Client: How does a binder grip exposed strands where greasy side chains lie among charges of both signs? That is the problem at this site on a PD-(D/E)XK motif protein from Bacteroidales.

The target sequence is: MKTTMSMENKYHIIELWSSLKSLATIGVVKKLYDASLPIQVYATYSYPDDIVGIAVSFSKEFKIDISSLSNLSELRIRQLLDASMPGQKMLHVQLMRNENQRVFAALCEDLITTLKPLSSTKEMAQEVVNQLHRWKDLFGKIKFEGLSKEEQQGLYGELVFLRKLLNRSSNDTYVSTLQLWTGVEKTNKDFQGDNWAVEVKTTSTNNAQFITINGERQLDNSLVAHLFVYHLVLEVSKTNGESLPMIVSEIKALLSGNVPALCIFEEKLIEAKYISCHEFLYAERFYKKRSEKYYKVLADFPRIMENDLRNGVSNVVYVISIGMCDEHLVPEGVLFNTIK

The starting minibinder, of 94 residues, is: MNVKEAKKNNKKLMKLLKKSSPEGYKILKKIEKVLDKLDGVDEEEDPKEYIKYHHELMELVYEFEALYLENEEKFSKKEKDQAEKFIGLPAMKD

Co-folded model of the target and the binder:
């Protein structure tokens, strides 16, 4: 089943948290997630601080070391006795920021899913610990709350351009085509070849006249013979168009017959800080293409370059009026014939 | 929760842990102060204060419980028995 979740679709654990919250019992209350699981997994809720959690119960004799997990700023992880099950203790994970509840629910549901094929409570307890270490590693690099709306829109624009490249490619060149996508690395142009680069600039219809340039090197063509700007104007909608998870899924489907290419794409998504537990956050924001234009960056293109700056000035963020750049427009064919 | 029973058990545990677990003893002293405040608060007349101190108590007991479980090997059987009895008084409810 594709998790095609509507606005009202909810994770089971969220339903349990709501039920526990309605009790208004001071302190922490808990409820079994699923009585059919061989290991006891509980949804937990703490009143009045409004803190949701998950607890997994296992034998007191199973030794675990959670000392390295204390650095997860969004989560509080503790061992507690399980008074309802003599001889048991619980690994209790609490979400400290309520606004991140949906992300936490996705993580909890994924964790529970990894337990289901396991055959022993010892394996299950170890897998919980393994998953918490994975969460620590992941959220040391990626924001717990996911991509901002600006980051989502920018990534969508890069994926639109990547899809154009892949559609002009073939199965035996997908790997090399994906390697042209370098925008996931902070210091590079969005797409780069030997003598060319492309910067993707995505704007909404409300702000289509201006683009933001994030640094004095972004429009610097001193090291490449051909620098282009791809300007994509998007209408944002709650109901119609293509969402970020949809374009990700489409590209994965295109690459499905080429395992090396699919692996590279998935690695680049992680570098862009796009991960599956955040997808539901992006699923209700849809983009419609309103226009797309291609510009070649030549000497008279409106820009600030590093050589324009006084010594000691750097990291310049500025806005250009892209609507005043019509003399720099090139046909799509010019760009794609150049970067071929 | 029976505040008088909790105070009695807290006092016994403080006595046992004073030398063997200075960190645990510190938490139990904080618990004693909160229990004294709870004993002086009427839930019907002062519901906000009751909720405040009851919640503070629960968090301190969980803090002690976590410390106990992380250092379980360092405690004698008598200390373990008394600690687990104390912890169970305000335990997480089903």
């Amino acid at each position: 089943m594709k998790t095609t979740m509507s606005m009202e679709n909810k994770y089971h654990i969220i339903e349990l948290w709501s039920s526990l919250k309605s009790l208004a019992t001071i302190g922490v209350v808990k409820k079994l997630y699923d009585a059919s699981l061989p290991i006891q997994v509980y949804a937990t809720y703490s009143y009045p601080d409004d803190i949701v959690g998950i607890a997994v119960s296992f034998s007191k004799e199973f030794k675990i070391d959670i000392s390295s997990l204390s650095n997860l700023s969004e989560l509080r992880i503790r061992q507690l006795l399980d008074a309802s099950m003599p001889g048991q203790k619980m690994l209790h994970v609490q979400l400290m920021r309520n606004e991140n509840q949906r992300v936490f629910a996705a993580l909890c549901e994924d964790l529970i899913t990894t337990l289901k094929p396991l055959s022993s409570t010892k394996e299950m307890a170890q897998e919980v610990v393994n998953q918490l270490h994975r969460w620590k590693d992941l959220f040391g690099k990626i924001k717990f709350e996911g991509l901002s709306k600006e980051e989502q829109q920018g990534l969508y624009g890069e994926l639109v351009f990547l899809r154009k490249l892949l559609n002009r490619s073939s199965n035996d060149t997908y790997v090399s085509t994906l390697q042209l996508w370098t925008g996931v690395e902070k210091t590079n142009k969005d797409f780069q070849g030997d003598n060319w680069a492309v910067e993707v600039k995505t704007t909404s219809t409300n702000n289509a006249q201006f683009i933001t340039i994030n640094g004095e090197r972004q429009l610097d063509n001193s090291l490449v013979a051909h620098l282009f700007v791809y300007h994509l104007v998007l209408e944002v909608s709650k109901t119609n168009g293509e969402s970020l998870p949809m374009i990700v899924s489409e590209i994965k489907a295109l690459l499905s017959g080429n395992v090396p290419a699919l692996c590279i794409f998935e690695e680049k998504l992680i570098e862009a800080k796009y991960i599956s537990c955040h997808e539901f956050l992006y699923a209700e924001r849809f983009y419609k293409k309103r226009s797309e234009k291609y510009y070649k960056v030549l000497a008279d293109f409106p820009r600030i370059m590093e050589n324009d700056l006084r010594n000691g000035v750097s990291n310049v963020v500025y806005v250009i009026s892209i609507g005043m750049c019509d003399e720099h427009l090139v046909p799509e064919g010019v760009l794609f014939n150049t970067i071929k | 929760m029976n505040v008088k029973e909790a105070k009695k058990n807290n006092k016994k545990l403080m006595k046992l842990l004073k030398k063997s677990s200075p960190e645990g003893y510190k938490i139990l002293k904080k618990i004693e102060k909160v229990l004294d405040k709870l004993d002086g608060v009427d839930e019907e007349e002062d519901p906000k204060e009751y909720i405040k101190y009851h919640h503070e108590l629960m968090e301190l007991v969980y803090e002690f419980e976590a410390l106990y479980l992380e250092n379980e090997e360092k405690f004698s059987k008598k200390e373990k028995d008394q600690a687990e009895k104390f912890i169970g008084l305000p335990a997480m409810k089903d």

Consultant: It has to cover the nonpolar patches while leaving charged groups with partners or water. This binder uses its third and fourth helices and its tail. All structures and outcomes here are computed predictions, with no laboratory measurement behind them. Each round mutates the binder's best version so far, the incumbent, and is compared with it.

Client: Take L69→M + E84→V + I87→V. All three original residues touch target L81; L69 also meets target Q79 and L80, and E84 pairs with target K60.

Consultant: The set is predicted to be tolerated, and the incumbent stays. M69 and V87 keep their predecessors' contacts, while V84 loses touch. The salt bridge from position 84 seems dispensable in this combination.

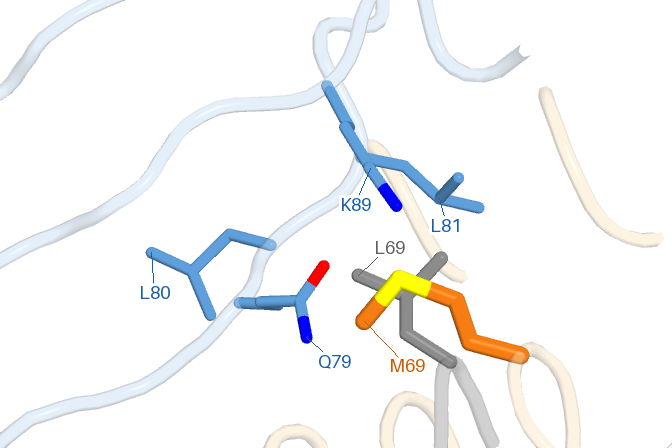
L69→M beside target Q79, L80 and L81, with the old side chain gray, the new one orange and the target blue. Each close-up shows one of several predicted models, with close polar atoms joined by dashes; the text goes by what most predictions agree on, which may be fewer bonds.

Client: What about E65→W? The glutamate lies against target L80 and hydrogen-bonds to the backbone of target L81.

Consultant: Predicted binding is unchanged, so the mutation is not kept. Tryptophan covers both leucines, and binder Y68 reaches target L81. Added packing may offset the lost hydrogen bond.

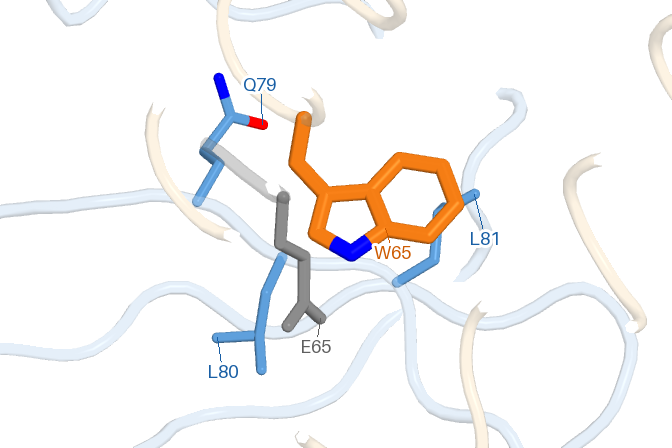
E65→W beside target Q79, L80 and L81.

Client: E59→Y replaces a helix 3 acid that bridges to target R76 and R78 but sits near the like charge of target D49.

Consultant: Predicted affinity decreases sharply, and the model cannot place the binder reliably. Pairing with the arginines probably outweighs any repulsion from the aspartate.

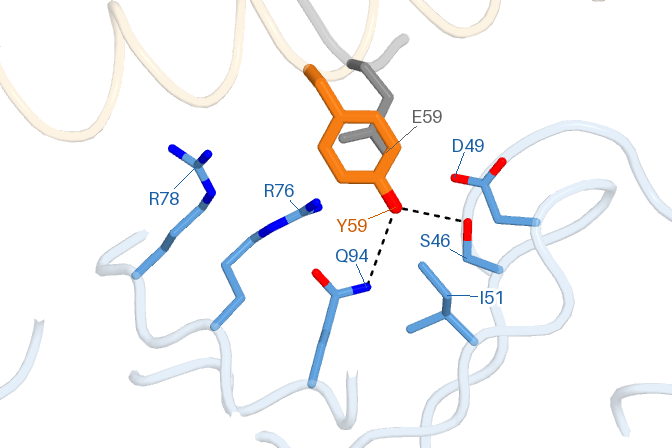
E59→Y among target D49, R76 and R78.

Client: And Y50→D + E63→R + E73→S? Y50 rests on target I26, while E63 and E73 only graze target R78 and K63, respectively.

Consultant: This is predicted to be very damaging, with no dependable arrangement of the complex. An acid beside isoleucine or an arginine beside arginine could be responsible, but their effects cannot be separated.

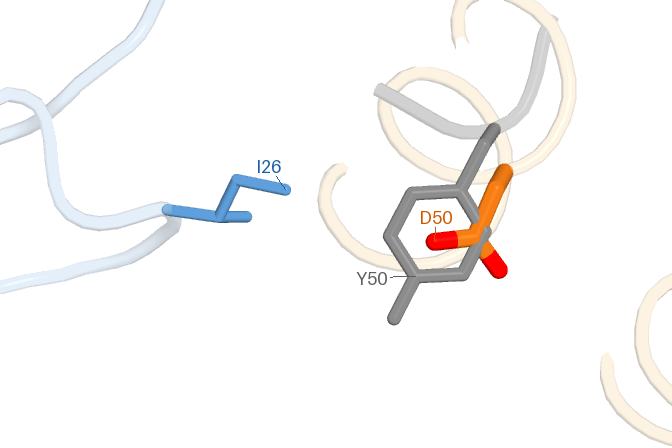
Y50→D beside target I26.

Client: How does E65→Y + M92→Q fare? E65 contacts target L80 and L81, and M92, in the tail, nestles against target V28, K30 and M90.

Consultant: Predicted binding is greatly reduced, and no convincing complex emerges. Since position 65 accepts tryptophan, suspicion falls on polar glutamine in methionine's greasy niche, though that is not isolated.

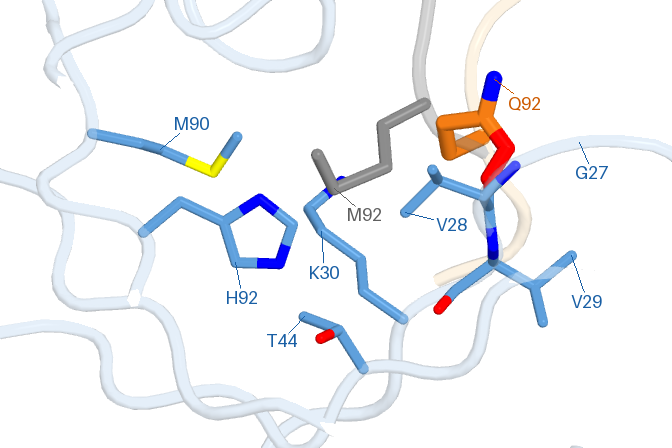
M92→Q among target V28, K30, M90 and H92.

Client: Consider Y50→W + E59→Q, at the contacts with target I26 and the target's arginine pair.

Consultant: The pair is expected to reduce affinity. W50 still meets target I26, but Q59 only brushes target D49, R76 and R78. Glutamine has glutamate's shape without its charge, a plausible cause, although tryptophan may contribute.

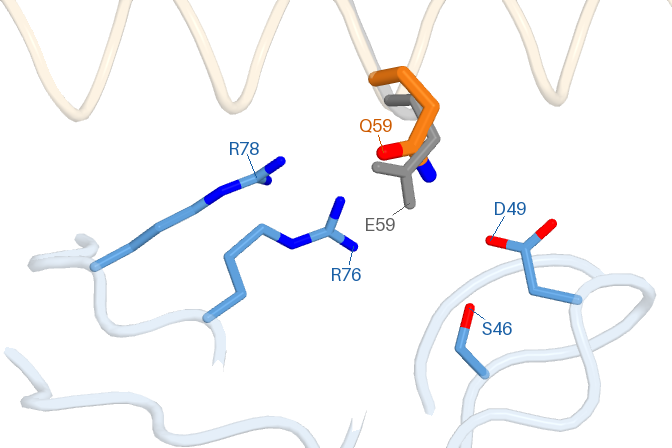
E59→Q near target D49, R76 and R78.

Client: E65→D shortens the acid that touches target L80 and bonds to the backbone of target L81. What follows?

Consultant: Predicted affinity increases, and this becomes the incumbent. D65 keeps the hydrogen bond and contacts both leucines. Binder E43 and Y68 now meet target I26 and L81, respectively, and binder Y62 bonds to target H92, though binder H55 loses its bond to target D49. The shorter side chain may let the helix settle more snugly.

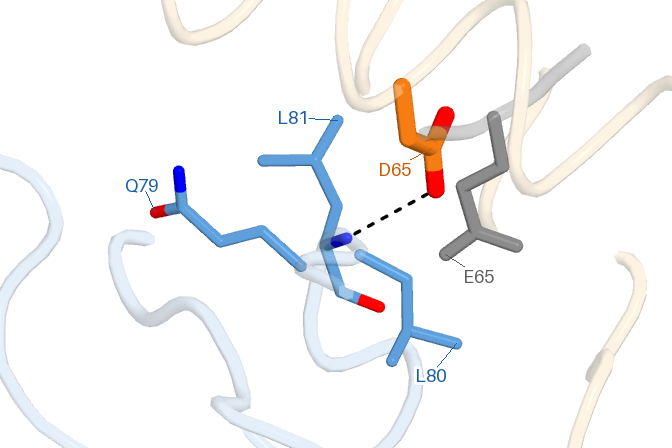
E65→D beside target Q79, L80 and L81.

Client: Next is L69→R + E72→Y + D94→N. L69 lies against target K60, Q79, L80 and K89; E72 pairs with target K60, and D94 with target K30.

Consultant: By the model, this is far less likely to bind, and its placement is uncertain. Removing two acids and adding a positive charge probably suits these lysines poorly.

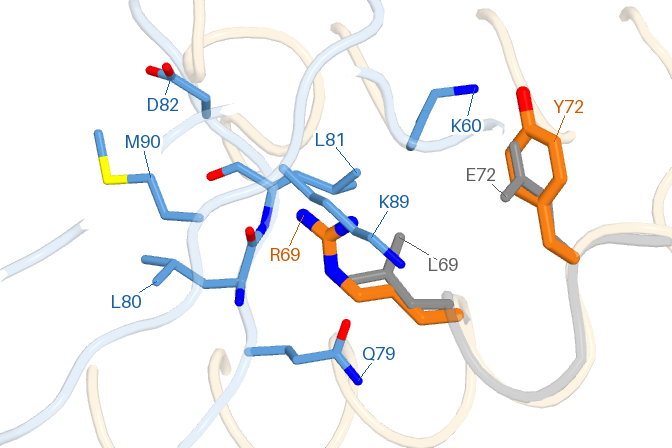
L69→R + E72→Y laid onto the earlier design's pose, near target K60, Q79, L80 and K89.

Client: What of E43→K + E59→V? E43, in a loop, touches target I26, and E59 bridges to target R76 and R78.

Consultant: Predicted binding is strongly reduced. Neither new residue holds a steady contact. Losing the arginine bridges could explain it, with the lysine's share unknown.

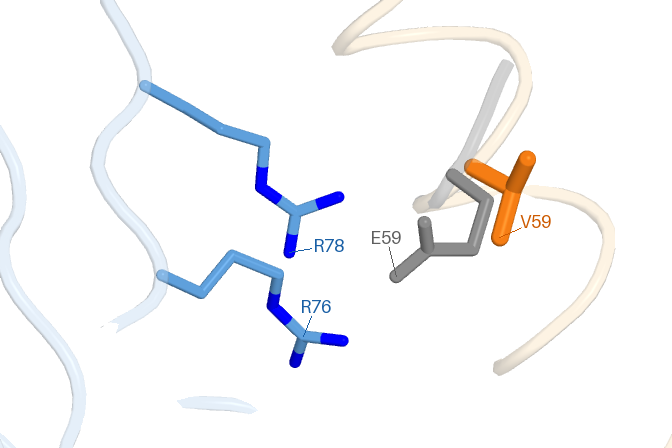
E59→V beside target R76 and R78.

Client: A91→S + D94→E alters the tail, where A91 skims target V28 and L80, and D94 pairs with target K30.

Consultant: The combination is predicted to be damaging. E94 retains the salt bridge and S91 remains marginal, so the contacts do not explain the decline.

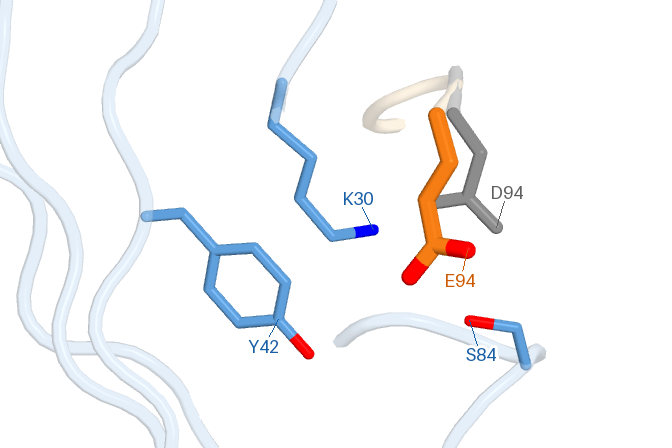
D94→E near target K30, Y42 and S84.

Client: And Y50→F + E72→R + E73→K? Y50 covers target I26, while the acids pair with target K60 and K63, respectively.

Consultant: Predicted affinity decreases steeply. F50 keeps its contact, but K73 disengages, and R72 faces the like charge of target K60 despite bridging to target E61. Several contacts elsewhere also go. The charge reversals are the likelier culprits, though neither is isolated.

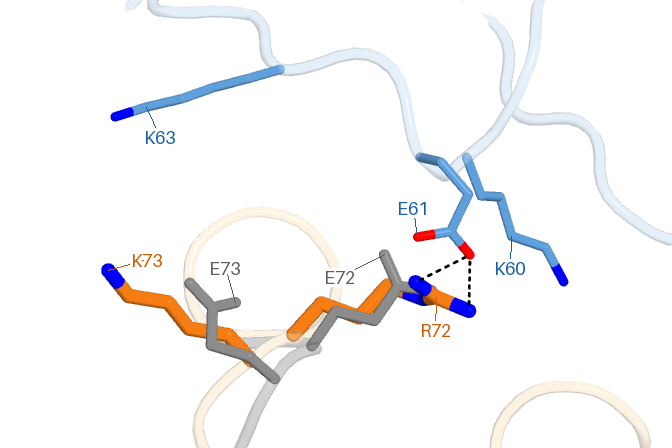
E72→R + E73→K near target K60, E61 and K63.

Client: What does E59→I do alone, in place of the bridges to target R76 and R78?

Consultant: It is expected to reduce affinity greatly. Isoleucine hardly reaches target R78. Every variant lacking this acid does worse in the predictions, which suggests that the charge matters.

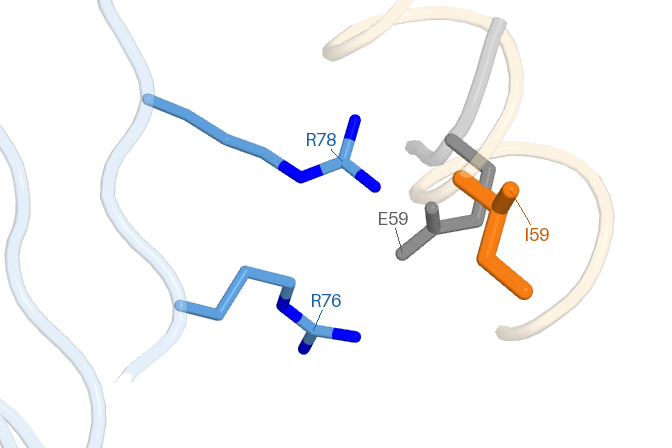
E59→I beside target R76 and R78.

Client: Now H55→K + P90→T + K93→R. H55 grazes target D49, and P90 target A83. K93 bonds to the backbone of target I26 and pairs backbone to backbone with target V28 and K30.

Consultant: Predicted binding is improved, and all three join the incumbent. K55 forms a salt bridge with target D49, T90 has no stable contact, and R93 keeps only the backbone pairing. Lysine is longer and more reliably charged than histidine, which may explain the gain, but the credit belongs to the set.

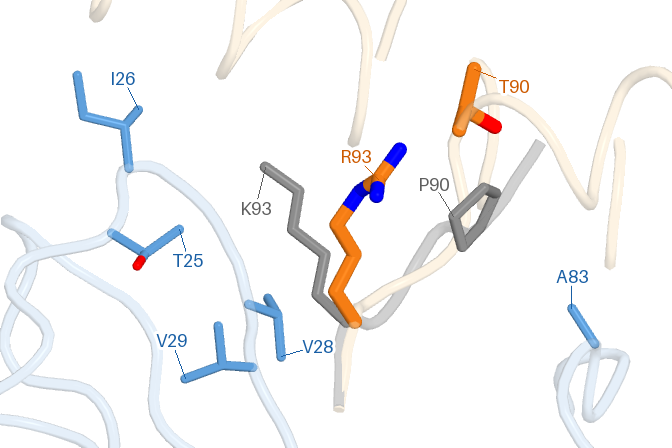
K93→R + P90→T near target I26, V28 and A83.

Client: How about Y62→I? That helix 3 ring lies across target R78 and L80.

Consultant: The model makes this less likely to bind. I62 retains only target R78, and binder E59 loses its bridge to target R76. The broad ring may both cover the leucine and steady the neighboring charges.

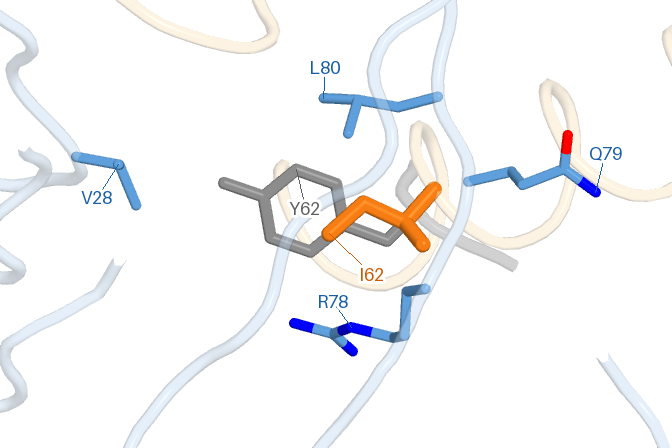
Y62→I among target V28, R78 and L80.

Client: Take L69→Q + E84→R + R93→L. L69 touches target Q79, L80, L81 and K89; E84 meets target K60 and L81; R93 pairs with the backbone of target V28 and K30.

Consultant: This is predicted to be severely damaging. The binder shifts: Q69 disengages, R84 keeps only target L81, L93 keeps only target V28, and binder E59 loses both bridges. Weakening several anchors together seems to unsettle distant ones.

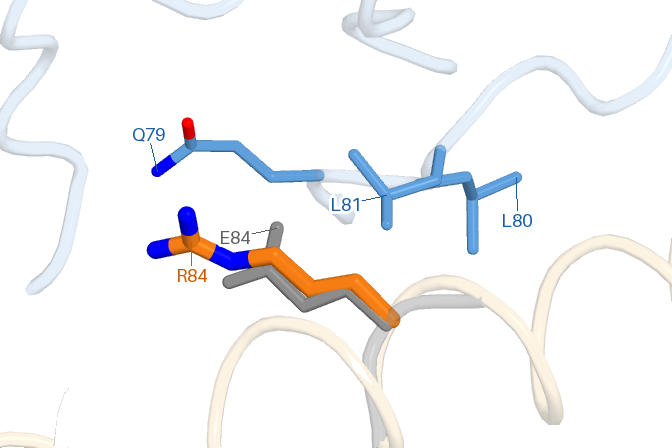
E84→R near target Q79, L80 and L81, with the old binder laid onto the new pose.

Client: What about L69→Y alone, starting from those same contacts with target Q79, L80, L81 and K89?

Consultant: Predicted affinity decreases. Tyrosine touches just the leucines, and binder D65 and E72 lose some packing. The ring probably fits less well than a more pliable aliphatic chain.

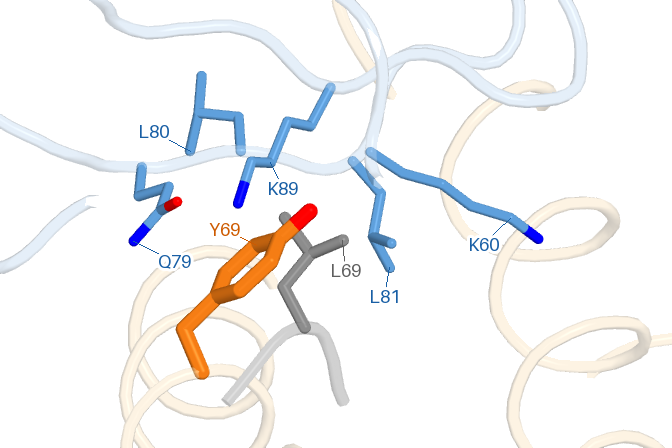
L69→Y among target K60, Q79, L80, L81 and K89.

Client: And A66→E + I87→L? A66 scarcely reaches target Q79, while I87, in helix 4, rests on target L81.

Consultant: Together they are expected to enhance affinity, and both are kept. E66 lies against target R78, and L87 stays on target L81. A longer, acidic side chain may suit the arginine, although no salt bridge appears and the leucine could also contribute.

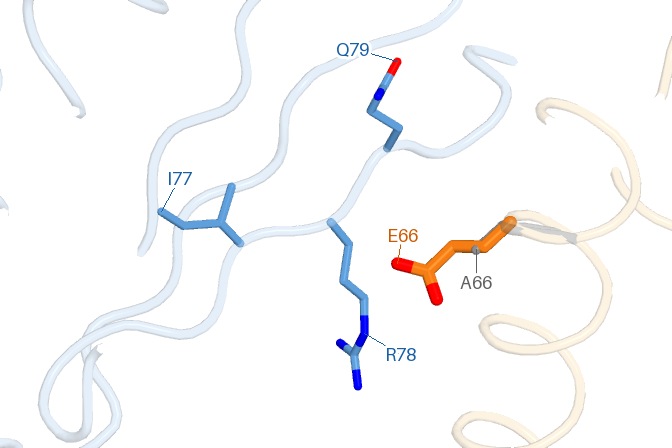
A66→E beside target I77, R78 and Q79.

Client: Which design is best overall?

Consultant: The one carrying H55→K + E65→D + A66→E + I87→L + P90→T + K93→R. Its predicted binding is greatly improved over the start, and its interface is confidently modelled.

Its sequence is: MNVKEAKKNNKKLMKLLKKSSPEGYKILKKIEKVLDKLDGVDEEEDPKEYIKYHKELMELVYEFDELYLENEEKFSKKEKDQAEKFLGLTAMRD

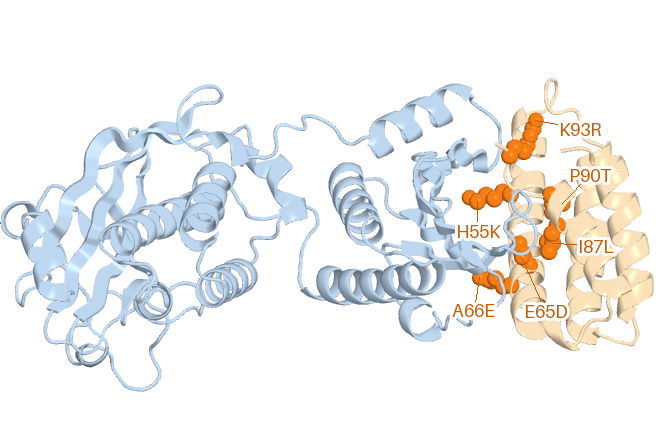
The final complex, with the target pale blue, the binder pale orange and side chains that differ from the start as orange spheres.

Client: So what does this target want from a binder?

Consultant: The predictions favor matched charges around nonpolar packing. The clearest case is binder E59, facing target R76 and R78. Binder E72 and E84 meet target K60, D94 meets target K30, and K55 meets target D49, although these are judged only in combinations and E84 appears replaceable.

Along target R78 to L81, they favor an aromatic ring at binder position 62, a short hydrogen-bonding acid at 65 and an aliphatic chain at 69, plus E66 and L87 as a pair. Binder Y50, I51 and H54 cover target I26, while the tail supplies greasy M92 and backbone pairing at 93 against target V28 and K30.

They argue against removing the charge at binder position 59, trading the ring at 62 for isoleucine or putting tyrosine at 69. Less directly, they disfavor making 92 polar or aiming positive side chains at the target's lysines and arginines.